Substitutions in a nanobody directed against an Anisakis simplex Apple domain-containing protein

The starting design was a 120-residue nanobody modelled against an Apple domain-containing protein from Anisakis simplex, with its CDR3 loop supplying most of the interface. All structures and outcomes described here were computed, and none was tested experimentally. Residues are numbered sequentially along each chain, not by an antibody scheme.

Target sequence: MCTCFVKYEDRDMPLAVKPYSVVENPYDSSEESCLATCLQNSQCQGVVFGIVGGRDVFTCEFYDKQFNDELNDQLIYEPYVHTYFKKDTKCETQS

Starting nanobody: EVQLAESGGGLVEPGGSLRLSCAASGRTDSIYRLGWGRQAPGKQRELVATIYRDGITNYVDSVKGRFTISRDNAKNTVYLQMNSLKPEDTAVYYCNARFFNLRLYRDDSWGQGTQVTVSS

The predicted pose of the binder on its target:
């Protein structure tokens, strides 16, 4: 799963960069399910996943913005929140 | 959806201390991070201290060791204890909250600000 993404640990999107979708049930989200959802949707180019609250409140957000140096420079430090950019090359899920 | 009210600003001598307070109201259960930003004359506003619901805190280097952020969950209030104040700390200080809106997207609110002036 992570082989399809470049992971930026403890890095978050600024609020000005808006996701096109978020999960409806944050308590059922996991890193694996969040990334897999992005891989199944051609619109998705990036993911933010992590713990944003002190009580198991997760975020899983999907972005249609392609990775570039400008966007990378906008990432901000946020412990336990990670940003993933889909790789440019064709990605295959391995079992 | 979240309203913030700051208090505690004032005039203080270099080396002095002030404690800022910010009361949050509205959809406070949706708040996942509280914080303080400041804006000095002619500068852009910068976030200087944050505290998450689980108690994790972060500070910018210029205030580490001098400022302490804390919260009282029962009162939905966040505090900024500012010690060893310097003239360069002079700014309007704004309370900040990050929260989930009704559609579960992340959003934020800022207060109206409170003036802190450090001068001899």
């Amino acid at each position: 799963m992570c082989t399809c993404f470049v992971k930026y640990e403890d890095r978050d999107m600024p609020l000005a960069v808006k996701p096109y979708s978020v999960v409806e049930n944050p308590y059922d989200s996991s890193e694996e399910s969040c990334l897999a959802t992005c891989l199944q949707n051609s619109q998705c180019q990036g993911v933010v996943f992590g713990i944003v609250g002190g009580r198991d409140v997760f975020t899983c957000e999907f972005y249609d913005k392609q990775f570039n140096d400008e966007l990378n420079d906008q990432l901000i430090y946020e412990p336990y929140v990670h940003t993933y950019f889909k790789k440019d090359t064709k990605c295959e899920t391995q079992s | 959806e979240v309203q913030l009210a700051e208090s505690g600003g004032g005039l203080v001598e270099p080396g002095g201390s002030l404690r800022l307070s910010c009361a949050a109201s509205g959809r406070t259960d949706s708040i996942y991070r509280l914080g303080w930003g400041r804006q000095a004359p002619g500068k852009q506003r910068e976030l200087v201290a944050t505290i998450y619901r689980d108690g994790i805190t972060n500070y910018v280097d210029s205030v580490k060791g001098r400022f302490t952020i804390s919260r009282d969950n029962a009162k939905n209030t966040v505090y900024l204890q500012m010690n060893s104040l310097k003239p360069e700390d002079t700014a309007v200080y704004y309370c900040n909250a990050r929260f989930f809106n009704l559609r579960l997207y992340r959003d934020d609110s800022w207060g109206q600000g409170t003036q802190v002036t450090v001068s001899s």

In CDR3, R98 formed a salt bridge with target D12, and R106 with target D12 and E61. R98 and D108 lay against target L15, F100 against target V52 and V57, and Y105 against target P19 and V22 while hydrogen bonding to the backbone of target Y20. In CDR1, Y32 met target V52 and R33 paired with target E78, which also made a hydrogen bond with Y52 of CDR2. Each design below was compared with the parent sequence, the best obtained up to that point. All substitutions were in the nanobody.

Incorporating F100L+D108F was predicted to reduce affinity. Leucine offered target V52 and V57 less surface than phenylalanine, while F108 put a ring in place of a charge beside target L15. The variant could not be placed reliably, so neither effect could be assessed, and the starting design remained the parent sequence.

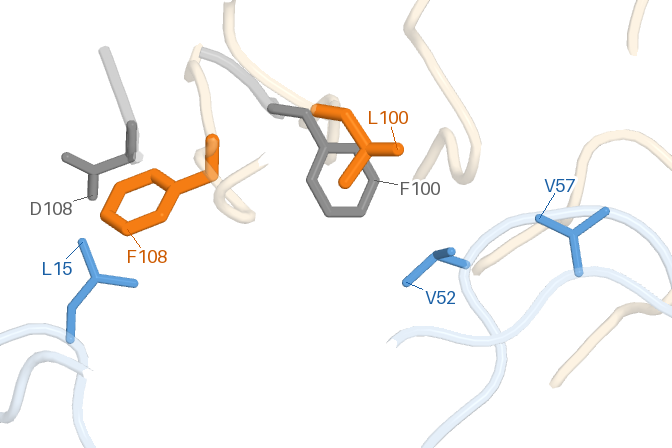
F100L+D108F beside target L15, V52 and V57, with old side chains gray, new ones orange and target residues blue. In every panel, a dashed line is a polar contact in that particular model; only those that persist from model to model count as bonds in the text.

The R33T+N58H+R106K variant was predicted to bind less avidly than the parent sequence. Threonine gave up the salt bridge to target E78, lysine kept the charge facing target D12 and E61, and histidine replaced a CDR2 residue that only grazed target P79. No dependable binding mode emerged to distinguish their effects.

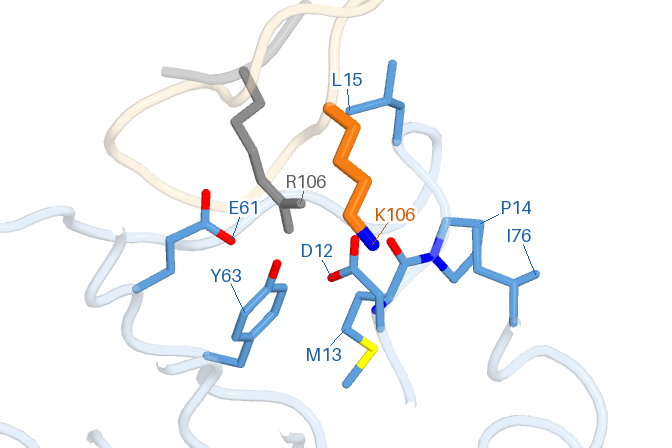
R106K, superimposed on the parent pose, near target D12, L15 and E61.

Carrying Y52R+F100T, the nanobody formed a weaker predicted interaction. Its position on the target was uncertain. Arginine could in principle have replaced the tyrosine's bond to target E78, but the small, polar threonine was probably a poor partner for the two target valines.

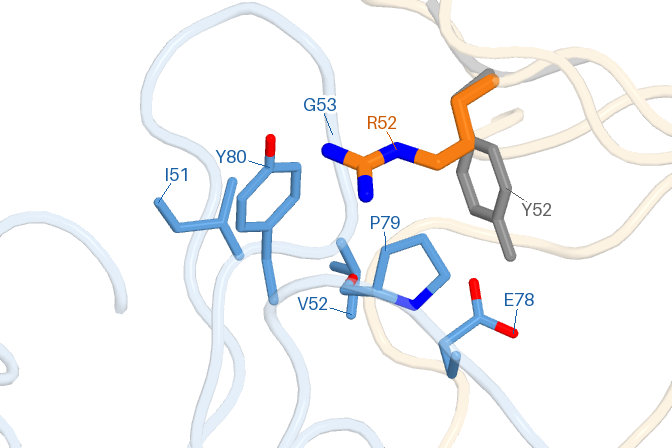
Y52R, superimposed on the parent pose, near target G53, E78 and P79.

Benchmarked against the parent sequence, Y105F+R106K+D108F ranked lower for predicted binding. These substitutions altered the CDR3 residues facing target V22, E61 and L15, and removed the hydroxyl available to bond with the backbone of target Y20. That loss may have mattered here, although the model settled on no clear pose.

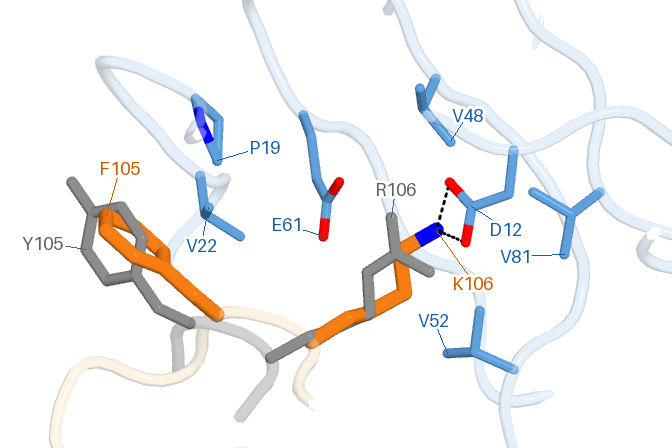
Y105F+R106K among target D12, P19, V22 and E61.

Introducing Y52L+F100W+R106M was expected to lower affinity. Leucine could not hydrogen bond to target E78, tryptophan added bulk by the target valines, and methionine could not pair with target D12 or E61. The loss of polar partners was a plausible cause, but no reliable complex confirmed it.

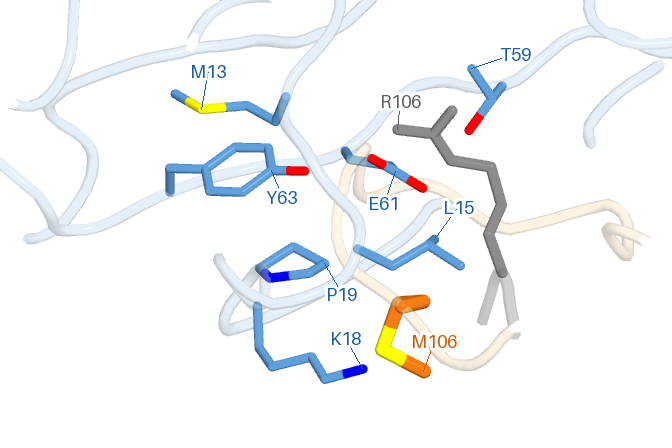
R106M, superimposed on the parent pose, near target L15, T59 and E61.

The Y52K+R53G variant was predicted to bind less tightly. Lysine replaced the tyrosine bonded to target E78, and glycine, which loosens a backbone, replaced a CDR2 arginine with no consistent target contact. The variant's placement was unresolved, leaving the cause open.

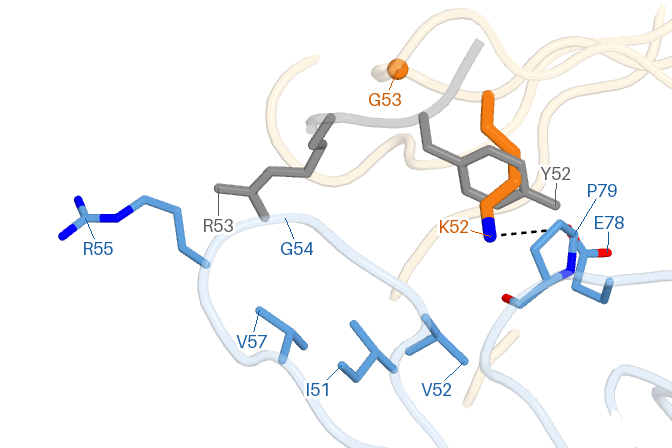
Y52K+R53G near target V52, R55 and E78.

With R53I+D107E+D108Y, the modelled interaction was weaker than that of the parent sequence. Nanobody R53 had no regular partner, D107 only brushed target L15, and D108 rested against it. Tyrosine might have suited that leucine, but without a trustworthy pose the contacts explained little.

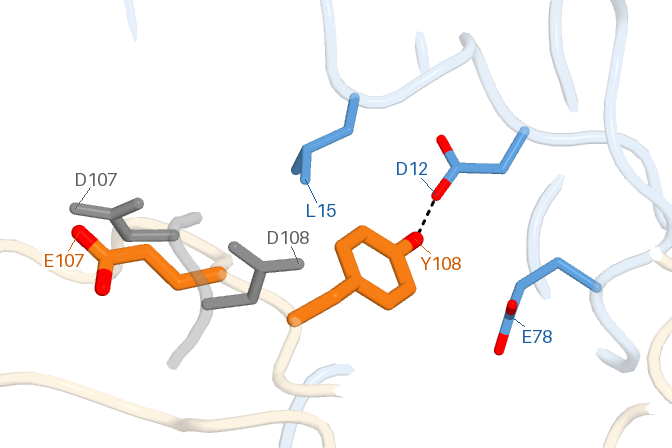
D107E+D108Y near target D12, L15 and E78.

Set against the parent sequence, R98Q+D108L ranked lower for computed binding and had no well-defined pose. Leucine was a reasonable chemical match for target L15, whereas glutamine removed the charge that paired with target D12 and may have been the costlier change.

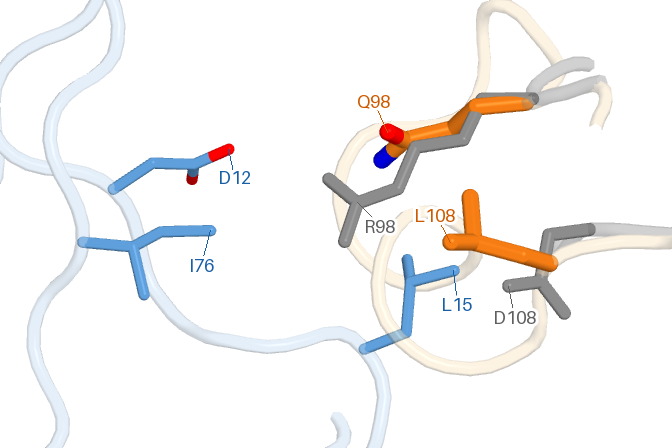
R98Q+D108L, superimposed on the parent pose, near target D12, L15 and I76.

Incorporating Y52N+L104G was predicted to boost affinity. The smaller N52 gave up the hydrogen bond to target E78 and nestled against target G53, whose backbone now bonded to that of nanobody R53. In CDR3, L104 had skimmed target V22, V23 and E24, and glycine retained only a faint contact with V22. Removing bulk may have let the loops seat more closely, though neither substitution was tested alone. This design became the parent sequence.

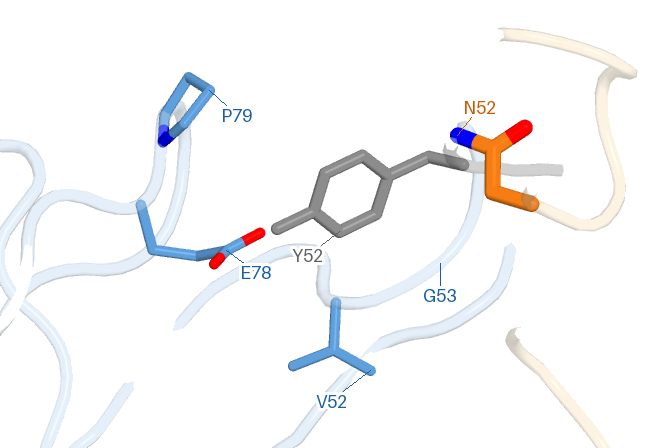
Y52N near target V52, G53, E78 and P79.

The Y32Q+Y105F+D107Y variant was expected to bind far less avidly than this new parent. Nanobody Y32 had covered target V52 and G53, and Y105 had lain along target P19 to V22, bonded to the Y20 backbone. D107 had only lightly met target L15 and K18. Losing one ring and the other's hydroxyl may have undermined both patches, but the variant could not be positioned with confidence.

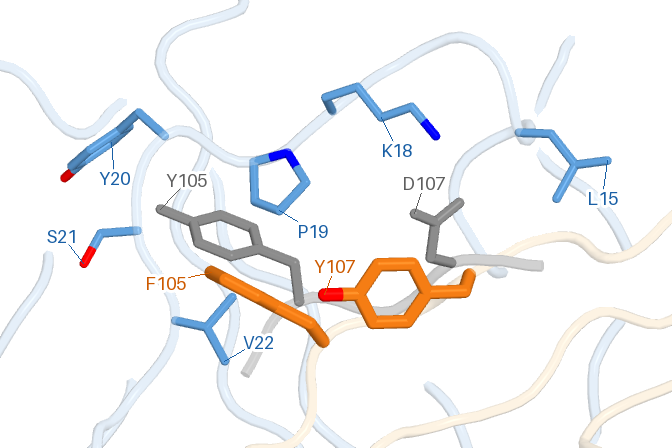
Y105F+D107Y beside target L15 and K18 through V22.

Carrying N58H+F100L+D108F, the nanobody formed a stronger predicted interaction, and this design became the parent sequence. H58 reached target Y77, where asparagine had lacked a stable contact. L100 kept target V52 but not V57, and F108 gave target L15 a nonpolar partner. The pose shifted: nanobody R33 gained a salt bridge with target E78 and nanobody D54 a hydrogen bond with target Y80, while contacts with target G53 and G54 were lost, including the backbone bond. F100L+D108F had fared worse in the starting design, so its effect apparently depended on N58H, the inherited Y52N+L104G, or both.

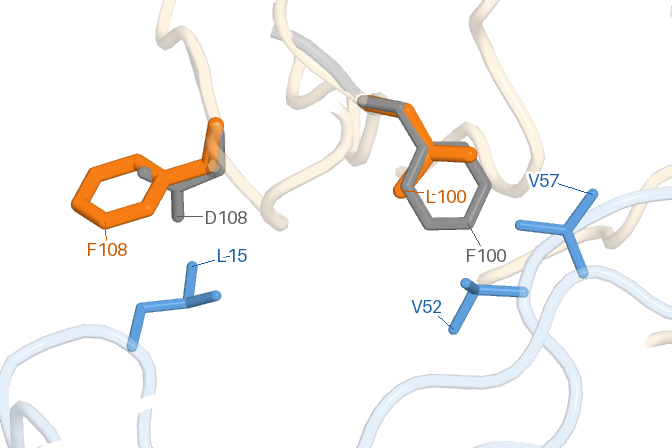
F100L+D108F beside target L15, V52 and V57, with the previous nanobody superimposed on the new pose.

Benchmarked against that parent, L102I+Y105F+R106K ranked far lower for predicted binding. Nanobody L102 had no persistent contact, Y105 lay against target V22 and E24, and R106 bridged target D12 and E61 while touching V52 and T59. All three substitutions were conservative, yet no reliable pose was found, and the parent's contacts did not account for so large a fall.

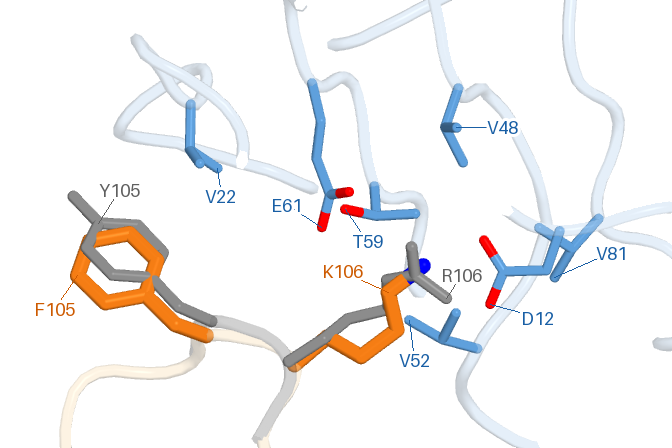
Y105F+R106K, superimposed on the parent pose, near target D12, V22 and E61.

Introducing R53Y+R106D was expected to reduce affinity greatly. Nanobody R53 had only glancing contact with target V52 through G54, whereas aspartate at 106 reversed the charge facing target D12 and E61. Repulsion was the likeliest explanation, although the variant's pose was undetermined.

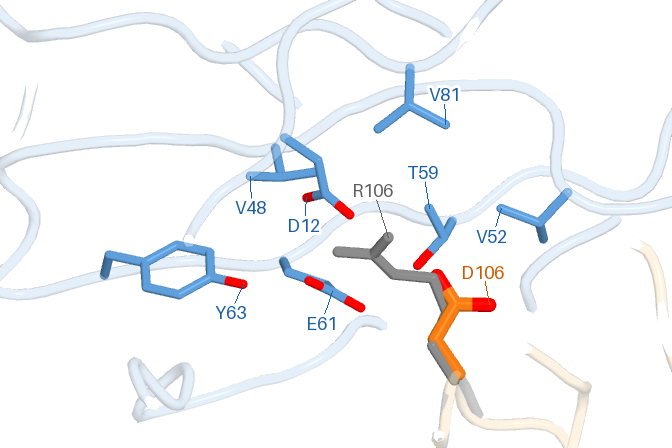
R106D, superimposed on the parent pose, near target D12, T59 and E61.

The R33T+Y105F+R106K variant was predicted to bind more avidly, and it became the parent sequence. T33 replaced the salt bridge to target E78 with a hydrogen bond. F105 kept target V22 and E24, and the tyrosine it replaced had already lost its bond to target Y20. K106 preserved both salt bridges and the contact with target V52. Nanobody Y32 gained contact with target E78, and framework L47 with target I76. Less favorably, nanobody R98 lost its bridge to target D12, and nanobody R53 approached the like charge of target R55.

The same parent had fared far worse with Y105F+R106K accompanied by L102I, so the difference lay in adding R33T, retaining L102, or both. The shorter threonine may have made room around target E78, though R33T had not helped in an earlier combination.

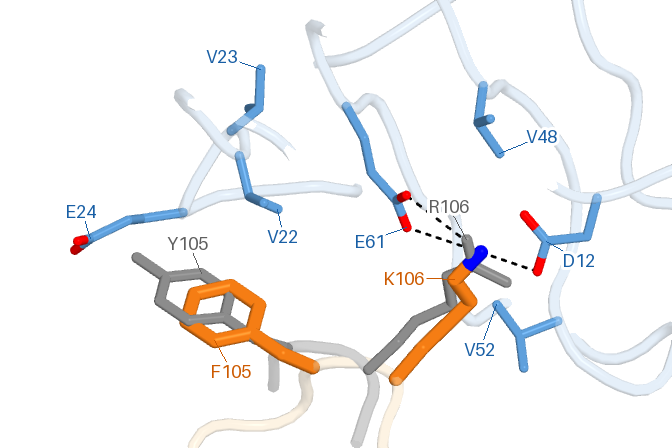
Y105F+R106K among target D12, V22, E24 and E61.

With T33S+K106R+F108Y, the modelled interaction was far weaker. S33 still bonded to target E78, R106 still bridged target D12 and E61, and Y108 still met target L15. Nanobody R98 regained target D12, nanobody I56 reached target Y80, and the unfavorable approach to target R55 disappeared. However, nanobody L100 lost the contact with target V57 that it had in the parent, and nanobody R103 lost a salt bridge with target E24. These losses may have contributed, but hardly explained the size of the drop.

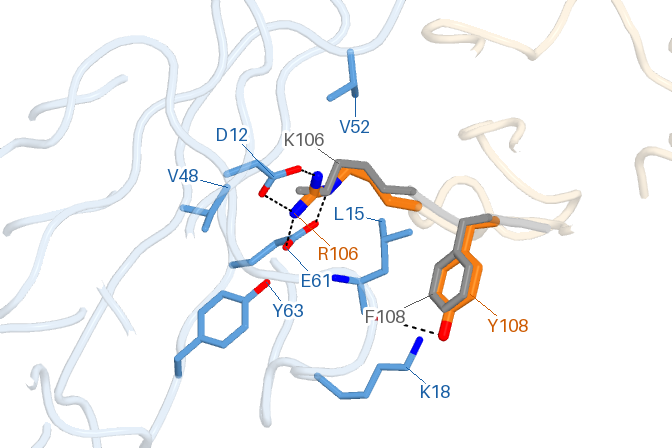
K106R+F108Y near target D12, L15, V52 and E61.

Compared with the parent sequence, N52T+N101D ranked about equally for predicted binding. T52 settled against target P79, where asparagine had only brushed P79 and Y80. Position 101 in CDR3 had no lasting contact in either form, and the bridge from nanobody R103 to target E24 was lost. Gain and loss may have cancelled, and the parent was retained.

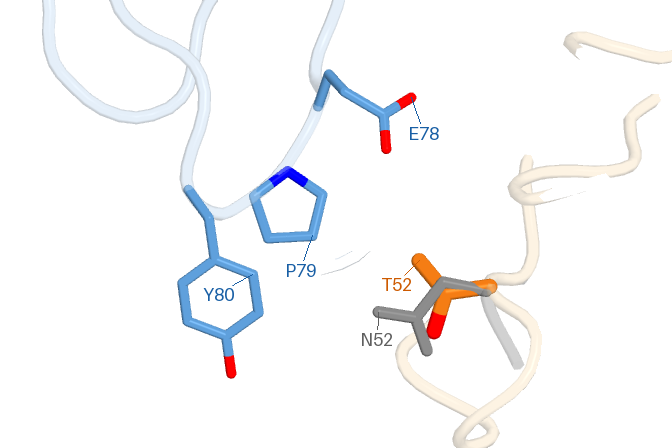
N52T near target E78, P79 and Y80.

The best design overall therefore carried R33T+Y52N+N58H+F100L+L104G+Y105F+R106K+D108F. Its predicted binding was far better than that of the starting design, and its interface was modelled with moderate confidence.

Final nanobody: EVQLAESGGGLVEPGGSLRLSCAASGRTDSIYTLGWGRQAPGKQRELVATINRDGITHYVDSVKGRFTISRDNAKNTVYLQMNSLKPEDTAVYYCNARFLNLRGFKDFSWGQGTQVTVSS

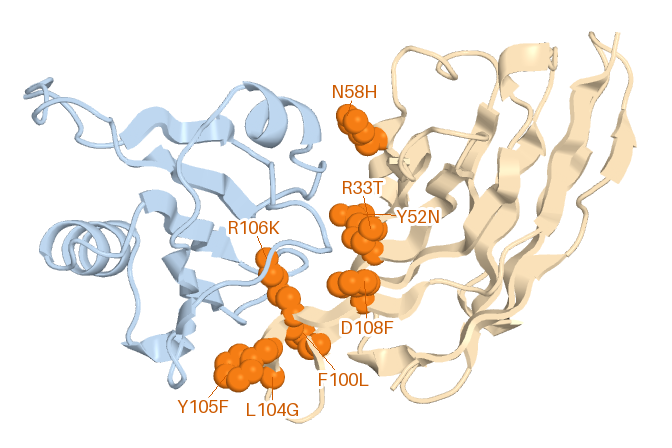
The final complex, with the target pale blue, the nanobody pale orange and side chains that differ from the start as orange spheres.

The predictions favored a nanobody that met the target's acidic residues with positive or hydrogen-bonding side chains. Position 106 carried a positive charge between target D12 and E61, lysine in the best design, and R103 paired with target E24. Target E78 was served by a short hydrogen-bonding residue at 33, the ring of Y32 and the charge of R98, which also met target L15, I76 and the Y77 backbone.

Around these polar contacts, the predictions favored nonpolar or aromatic cover: L100 on target V52 and V57, F105 on target V22, F108 and framework W110 on target L15, L47 on target I76, and H58 on target Y77. A small polar residue suited position 52, and glycine was accommodated at 104.

Combinations that neutralized or reversed the charge at 106, neutralized R98, replaced Y32 with glutamine or put long cations at 52 were all disfavored. Because substitutions were always made together, these remain inferences, and several that accompanied a predicted loss in one sequence were part of a better design in another.